# Changes to an antibody Fv modelled against an acylphosphatase

The target was an acylphosphatase from an Armatimonadota bacterium.

Target sequence: MSSIIYRATIVVIGRVQGVGFRYWTVAEVHALRLPVTGTVRNQADGSVEVVAESADRSAIEQLLARLATGPGLARVDAVHPIYESSVERRYTDFKVSF

Starting Fv, numbered sequentially along its heavy (HC) and light (LC) chains, whose prefixes distinguish its residues from the target's: VH: EVQLQQSGPELVKPGASVKISCKASGYDFIYYRMNWMKQSPEKSLEWIGEILPLNGGTTDNQKFKAKATLTVDKSSSTAYMQLKSLTSEDSAVYYCARGREGYWGQGTSVTVSS VL: DIVLTQSPASLAVSLGQRATISCRASESVVFDGRNWLQWYQQKPGQPPKVLIYAGSKRVSGVPARFSGSGSGTDFSLNIHPVEEDDIAMYFCQQRLSDPLTFGGGTKLEIK

Backbone model:
């Protein structure tokens, strides 16, 4: 075993649905070349859930900072992460899920 | 339990500055936006702006942009609002409040008198 | 700026009766099927406290005698039955667009 995989489950709270948040998130991961895999989805309560995995915890922190801003129409009130370490990697890319 | 404890009352002269503190406890301070409100003597409430402690990013009411500066100290879980060039129009009670859940500090009275 | 107009500015209600406070927005506060409007209670000498969010949803711990209704531009806060503990100022707030704005307030008294 050569590296620890971190996973963050991030709940993004605010005016974050109907603003292009999910596809914007995928685009940010790509544009910043983050070594992050995972998924982004809308939740029934109006929040957006992002699951991010990486051997590089700082990459997850960079993504978290971007999520706090969101796309131009978003109004983000909170970005609350729950971190796990030493997990088995679950994702091979970063995609929107439904 | 979420608590927001603000600094005590300020009595100041016109032209001075004050810095109001808001110390947070009972939650992960850096992940929630902190809002600031002004309540004037007629009981009107005005939103001054907000700050995300995670990155120090602010969104300000344009009306208050030249008047108020919002900052945070992550290590002490404390938000600050500095009001400058004070006039009698700035005499009010000022509140900090966390996000949309509406946890408010107790308020800080600022009185500007000649 | 979205202007919120509350009415009445004050009202007096007998114990056990219904109080109704209205809030009218100068433009719709609906986005993505949700009302971005909150109601606050402020008792004398205290900070405001959120009662209702999203136009109609009670914050945990708020008694069921407080209810919010309406959509778009027209909202109401109802208090029924009115109790002596309800003597306070009541404010609406929109959270749809910057700057966030408040209504002018409504003073509730017991007659």
């Amino acid at each position: 075993m050569s590296s620890i995989i971190y996973r963050a489950t991030i709940v993004v709270i605010g005016r974050v649905q109907g603003v292009g948040f999910r596809y914007w998130t995928v685009a940010e991961v790509h544009a910043l070349r983050l070594p992050v895999t995972g998924t982004v989805r809308n939740q029934a309560d109006g929040s957006v859930e992002v699951v991010a995995e990486s051997a590089d915890r700082s990459a997850i922190e960079q993504l978290l900072a971007r999520l706090a801003t969101g796309p131009g129409l978003a109004r983000v009130d909170a970005v609350h992460p729950i971190y796990e370490s030493s997990v088995e990697r679950r994702y091979t890319d970063f995609k929107v899920s439904f | 339990e979420v608590q927001l404890q603000q600094s005590g009352p300020e009595l100041v002269k016109p032209g001075a500055s004050v810095k109001i503190s808001c110390k947070a406890s009972g939650y992960d301070f850096i992940y929630y936006r902190m809002n600031w409100m002004k309540q004037s003597p007629e009981k009107s409430l005005e939103w001054i702006g907000e700050i995300l402690p995670l990155n120090g990013g602010t969104t300000d009411n344009q009306k208050f942009k030249a008047k108020a500066t919002l900052t945070v100290d992550k290590s002490s879980s404390t938000a600050y609002m500095q009001l400058k060039s004070l006039t009698s129009e700035d005499s009010a009670v000022y509140y900090c409040a966390r996000g949309r859940e509406g946890y408010w500090g107790q308020g800080t009275s600022v009185t500007v008198s000649s | 700026d979205i202007v919120l107009t509350q009415s009445p500015a004050s009202l007096a209600v007998s114990l056990g009766q219904r109080a109704t406070i209205s809030c009218r927005a100068s433009e719709s506060v609906v986005f993505d099927g949700r009302n971005w409007l909150q109601w606050y209670q402020q008792k004398p000498g205290q900070p405001p406290k959120v009662l209702i969010y999203a136009g109609s949803k009670r914050v945990s711990g708020v008694p069921a005698r407080f209810s919010g209704s309406g959509s778009g531009t027209d909202f109401s806060l109802n208090i029924h039955p009115v109790e002596e503990d309800d003597i306070a100022m009541y404010f609406c707030q929109q959270r749809l667009s910057d700057p966030l704005t408040f209504g002018g307030g409504t003073k509730l008294e017991i007659k």

All structures and binding outcomes here were predicted, with no affinity measurements behind them.

## Step 1: HC Met33

Methionine was put in place of HC Arg33, which hydrogen-bonded to the backbone of target Ala68, Val76 and Asp77. Predicted binding was about unchanged, and the starting design remained the parent. Methionine kept only the packing and main-chain bond with Asp77, suggesting that the arginine's other bonds added little net benefit.

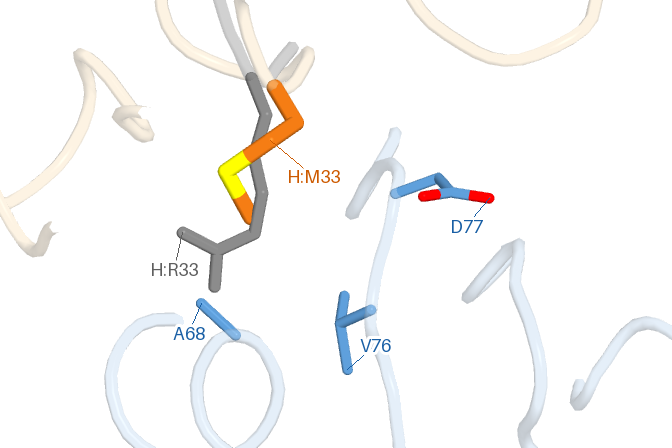
Methionine (orange) in place of HC Arg33 (gray), with target Ala68, Val76 and Asp77 (blue). Each close-up shows one of several predicted models, with close polar atoms joined by dashes; some don't hold up in repeat predictions, and the text doesn't count them.

## Step 2: LC Asn96

Asparagine went in place of LC Leu96, which lay against Arg15 and bonded to it through the main chain. This was a better predicted binder and became the parent. The amide added a second hydrogen bond to Arg15, probably suiting that charged residue better than hydrocarbon did.

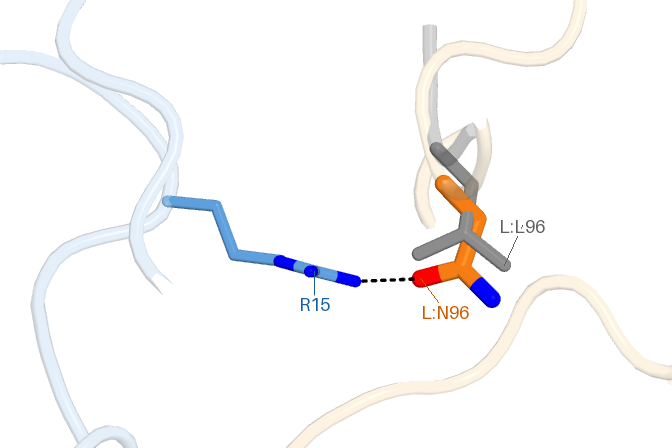
Asparagine in place of LC Leu96, beside Arg15.

## Step 3: HC Val34, LC Gln34, Phe36 and Leu96

This step combined valine in place of HC Met34, glutamine in place of LC Arg34, phenylalanine in place of LC Trp36 and leucine in place of LC Asn96. The methionine had no steady contact, the arginine bonded to Gln17, the tryptophan covered Gly14 and Arg15, and the asparagine bonded to Arg15.

The variant was expected to be a much weaker binder and was dropped. It lost the Gln17 bond, the Gly14 packing and the extra Arg15 bond, any of which may have contributed.

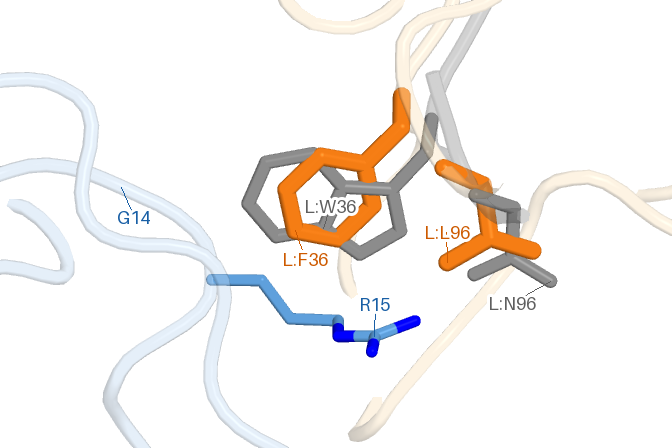
Phenylalanine in place of LC Trp36 and leucine in place of LC Asn96, with Gly14 and Arg15.

## Step 4: HC Val54, LC Ser34, Trp97 and Trp100

Valine went in place of HC Leu54, which grazed the target helix around Ala65, and serine in place of LC Arg34, the partner of Gln17. Tryptophans went in place of LC Ser97 and LC Leu100, both at the fringe of Arg75.

A far poorer predicted binder resulted, and the parent stayed. No reliable complex emerged to show which change was responsible.

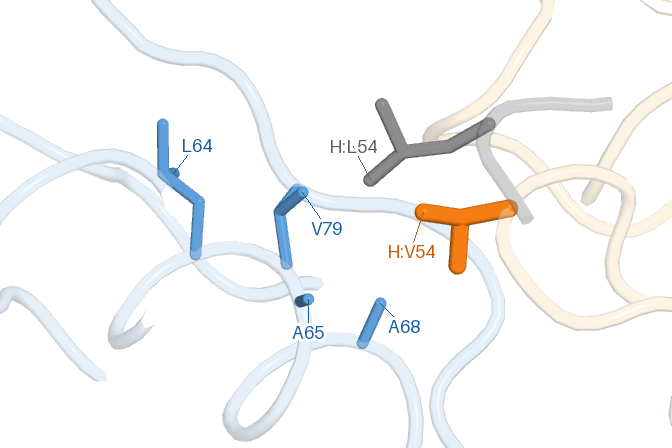
Valine in place of HC Leu54, with Leu64, Ala65, Ala68 and Val79.

## Step 5: HC Ile31 and His33, LC Gln96 and Gln100

Isoleucine was put in place of HC Tyr31, which rested on Leu64, Val79 and Pro81, and histidine in place of HC Arg33, beside Asp77. Glutamines went in place of LC Asn96 and LC Leu100, near Arg15 and Arg75 respectively.

This set was discarded as a much poorer predicted binder. Its placement was uncertain, perhaps because several contact points were disturbed together.

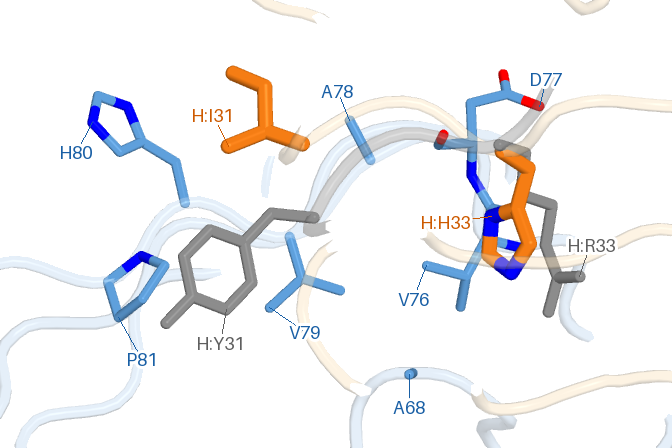
Isoleucine in place of HC Tyr31 and histidine in place of HC Arg33, with Ala68 and Val76 through Pro81.

## Step 6: HC Leu31

The only change was leucine in place of HC Tyr31, which paired its backbone with Val79 and packed against Leu64, Val79 and Pro81. The variant was expected to be a far weaker binder and was rejected. It could not be positioned confidently, suggesting that this nonpolar patch needed a broad ring and that hydrophobicity alone was insufficient.

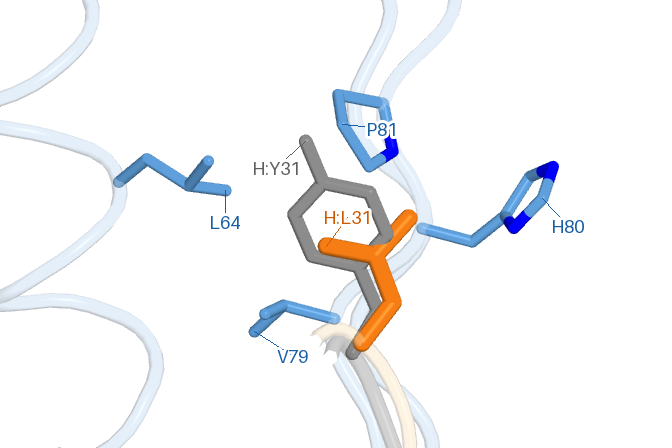
Leucine in place of HC Tyr31, overlaid on the parent's pose, with Leu64, Val79, His80 and Pro81.

## Step 7: HC Leu32 and Pro54, LC Tyr31 and Pro97

Leucine went in place of HC Tyr32, which touched Ala78 and bonded to His80, and tyrosine in place of LC Phe31, which covered Arg15, Gly18 and Val19. Prolines went in place of the lightly engaged HC Leu54 and LC Ser97.

The parent was kept, as this was a much poorer predicted binder. No dependable pose was found; the prolines may have distorted their loops, but neither was tested alone.

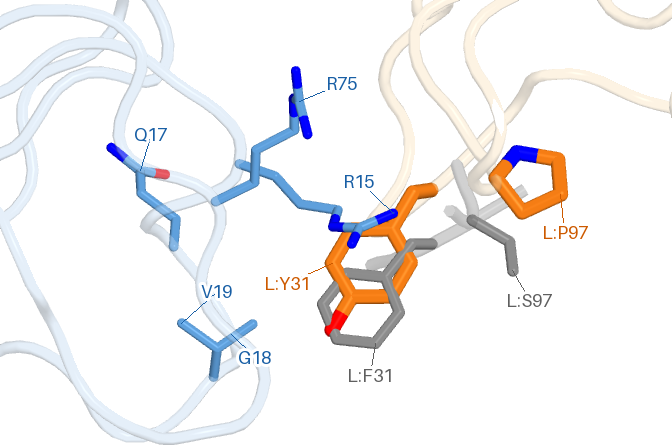
Tyrosine in place of LC Phe31 and proline in place of LC Ser97, with Arg15, Gln17, Gly18, Val19 and Arg75.

## Step 8: HC His31, LC Trp31, Trp96 and Gln98

Histidine was put in place of HC Tyr31, on the Val79 patch, and tryptophans in place of LC Phe31 and LC Asn96, both against Arg15. Glutamine went in place of LC Asp98, which formed a salt bridge with Arg75.

Expected to be a far weaker binder, the variant was set aside. Without a credible pose, crowding at Arg15 could not be distinguished from loss of the tyrosine or salt bridge.

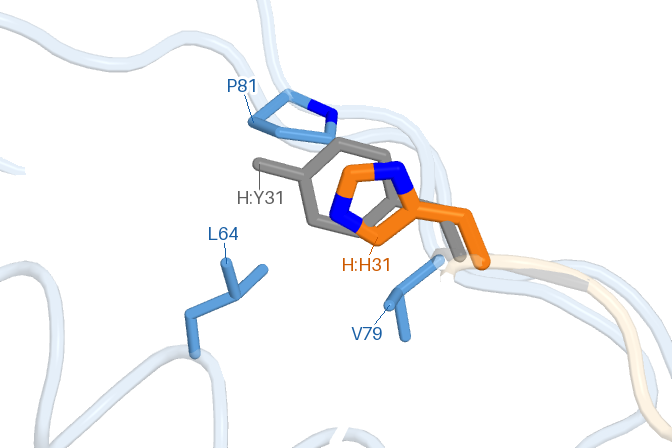
Histidine in place of HC Tyr31, with Leu64, Val79 and Pro81.

## Step 9: HC Asn54

Asparagine went in place of HC Leu54, which brushed Leu64, Ala65, Ala68 and Val79. It gave a poorer predicted binder and was not retained. Only a faint contact with Ala65 remained, probably because these nonpolar side chains offered an amide no partner.

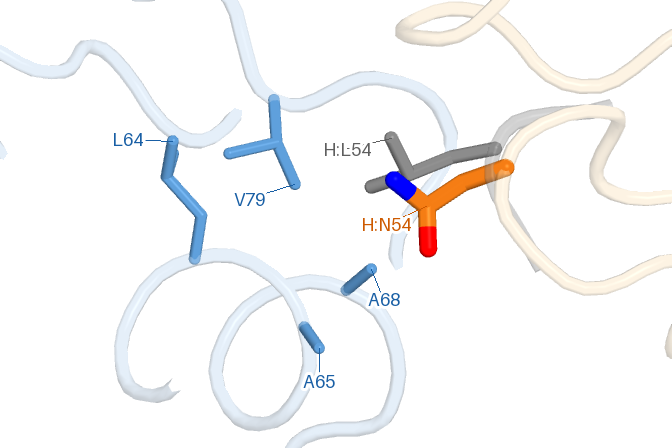
Asparagine in place of HC Leu54, with Leu64, Ala65, Ala68 and Val79.

## Step 10: HC Phe31, LC Leu34, Leu98 and Trp100

Phenylalanine went in place of HC Tyr31, on the Val79 patch, and tryptophan in place of LC Leu100, near Arg75. Leucines went in place of LC Arg34 and LC Asp98, the polar partners of Gln17 and Arg75.

The combination was expected to be a weaker binder and was dropped. Phenylalanine held Val79 and Pro81 but lost Leu64, and the Gln17 bond disappeared. Both new residues near Arg75 packed against it, which may not have compensated for the missing salt bridge.

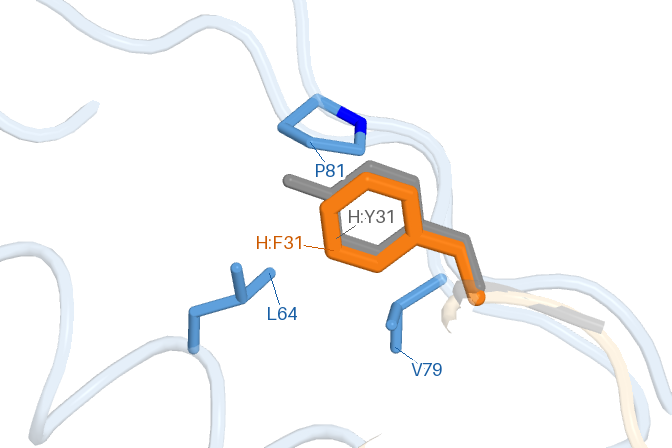
Phenylalanine in place of HC Tyr31, with Leu64, Val79 and Pro81.

## Step 11: HC Asn52, LC Asp33, Phe36 and Leu96

Asparagine was put in place of HC Leu52, which touched Ala68, and aspartate in place of LC Gly33, which had no steady contact. Near Arg15, phenylalanine went in place of LC Trp36 and leucine in place of LC Asn96.

This poorer predicted binder left the parent unchanged. Packing on Ala68 thinned, and the Gly14 contact and both LC Asn96 bonds vanished. These losses apparently outweighed new contacts elsewhere, including those of LC Arg34 with Ala44 and Gly46.

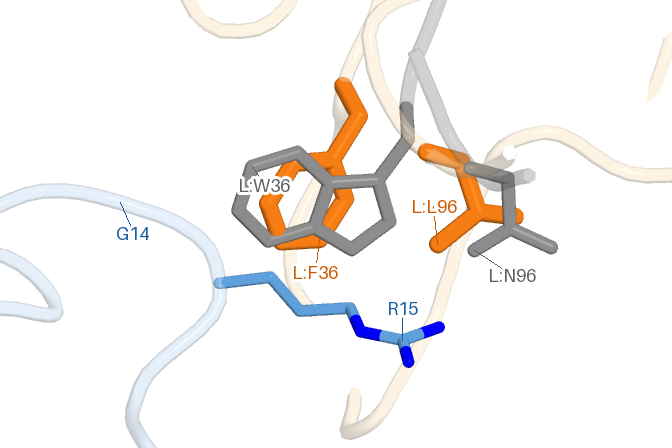
Phenylalanine in place of LC Trp36 and leucine in place of LC Asn96, with Gly14 and Arg15.

## Step 12: HC Phe52

Phenylalanine went in place of HC Leu52, whose packing was limited to Ala68. The variant was expected to be a much stronger binder and became the parent.

The ring reached from Ala68 to the strand spanning Val76 to Val79, probably filling space that leucine had left open. HC Leu54 and HC Asn55 also engaged Ala65, and HC Glu50 gained a salt bridge with Arg75 while losing its unfavorable proximity to Asp77.

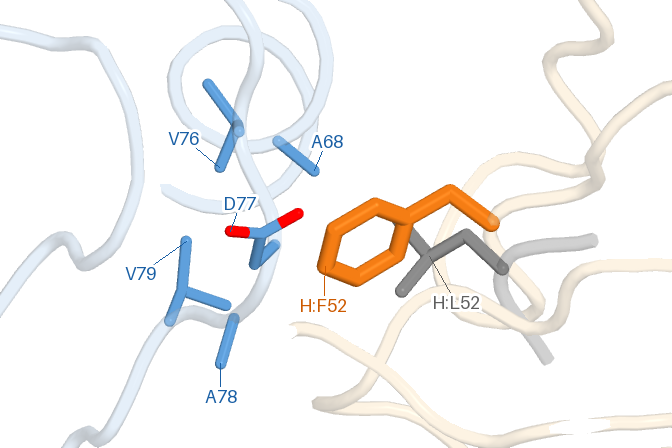
Phenylalanine in place of HC Leu52, with Ala68 and Val76 through Val79.

## Step 13: LC His31

Histidine was put in place of LC Phe31, which lay over Arg15, Gly18 and Val19. The result was a comparable predicted binder, so the parent stayed. Histidine traded packing on Gly18 for a hydrogen bond to its backbone, apparently an even exchange.

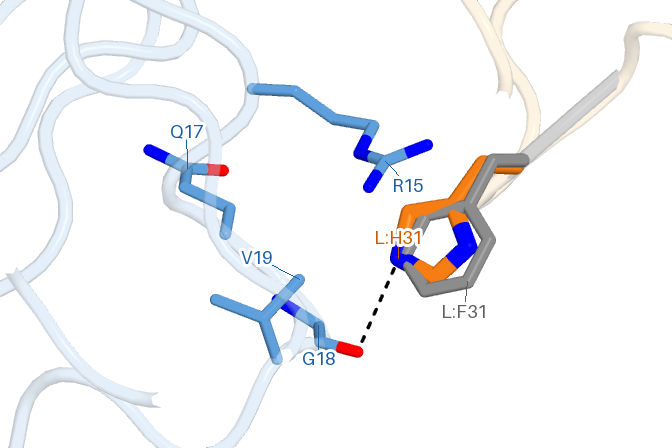
Histidine in place of LC Phe31, with Arg15, Gln17, Gly18 and Val19.

## Step 14: HC Tyr33

Tyrosine went in place of HC Arg33, which now bonded to the Val76 backbone and formed a salt bridge with Asp77, close to the like-charged Arg75. A far poorer predicted binder resulted and was rejected.

Tyrosine bonded to the Ala68 backbone, but HC Phe52 lost Val76 and Asp77, and HC Tyr31 lost packing on Val79. Since uncharged methionine had been tolerated earlier, crowding by the ring seemed a likelier cause than the missing charge.

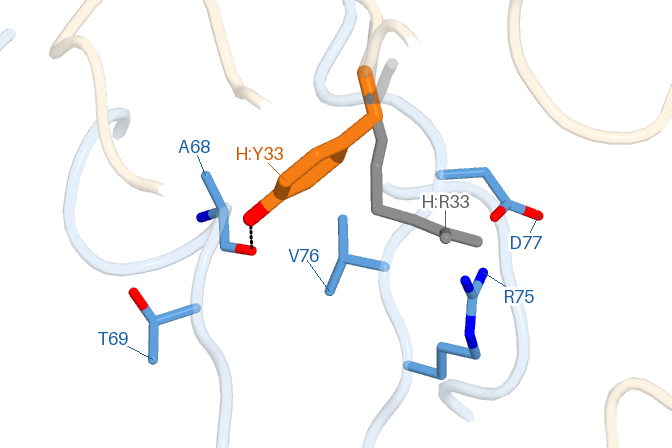
Tyrosine in place of HC Arg33, with Ala68, Thr69, Arg75, Val76 and Asp77.

## Step 15: HC Asn33 and Ala100, LC His31 and Asn32

Asparagine went in place of HC Arg33 and alanine in place of HC Arg100, both of which touched Asp77. Histidine went in place of LC Phe31 and asparagine in place of LC Asp32, both against Gly18.

This was a better predicted binder and was kept. HC Asn33 preserved the bonds to the Val76 and Asp77 backbone without placing a positive charge beside Arg75, while HC Ala100 scarcely reached Asp77. LC His31 bonded to Arg15 and the Gln17 and Gly18 backbone, and LC Asn32 to Gln17. Histidine alone had made little difference, so the gain probably required other changes in the set.

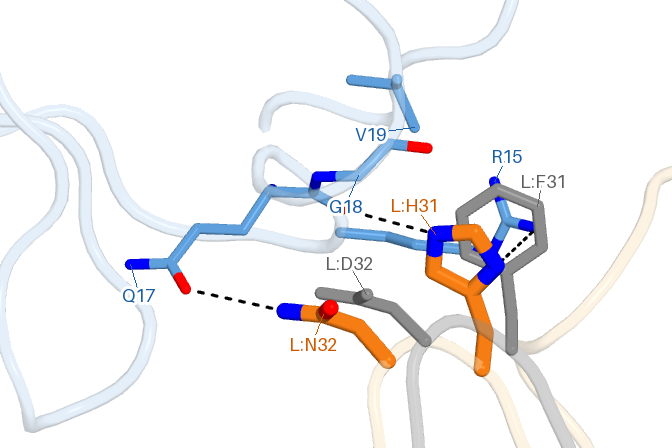
Histidine in place of LC Phe31 and asparagine in place of LC Asp32, with Arg15, Gln17, Gly18 and Val19.

## The final design and the target's preferences

The best design combined the changes from steps 2, 12 and 15. It had a confidently modelled interface and was expected to be a much stronger binder than the start.

Final sequence: VH: EVQLQQSGPELVKPGASVKISCKASGYDFIYYNMNWMKQSPEKSLEWIGEIFPLNGGTTDNQKFKAKATLTVDKSSSTAYMQLKSLTSEDSAVYYCARGAEGYWGQGTSVTVSS VL: DIVLTQSPASLAVSLGQRATISCRASESVVHNGRNWLQWYQQKPGQPPKVLIYAGSKRVSGVPARFSGSGSGTDFSLNIHPVEEDDIAMYFCQQRNSDPLTFGGGTKLEIK

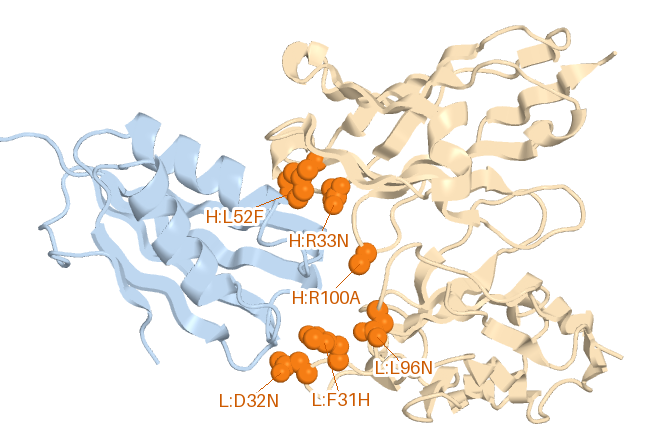
The final complex, with the target pale blue, the binder pale orange and side chains differing from the start as orange spheres.

The predictions favored aromatic and nonpolar cover where the target's helix met its strand: tyrosine at HC 31, phenylalanine at HC 52 and leucine at HC 54. HC 33 paired with the Asp77 backbone and accepted arginine, methionine or asparagine. Around Arg15 and the adjoining loop, they favored asparagine at LC 96 and, in combination, hydrogen-bonding residues at LC 31 and 32.

LC Trp36 on Gly14 and Arg15, HC Tyr32 on His80, and the salt bridges from HC Glu50 and LC Asp98 to Arg75 and from LC Arg95 to Asp77 persisted, although none was tested alone. The clearest choices to avoid were leucine at HC 31, a bulky ring such as tyrosine at HC 33, and a polar amide at HC 54.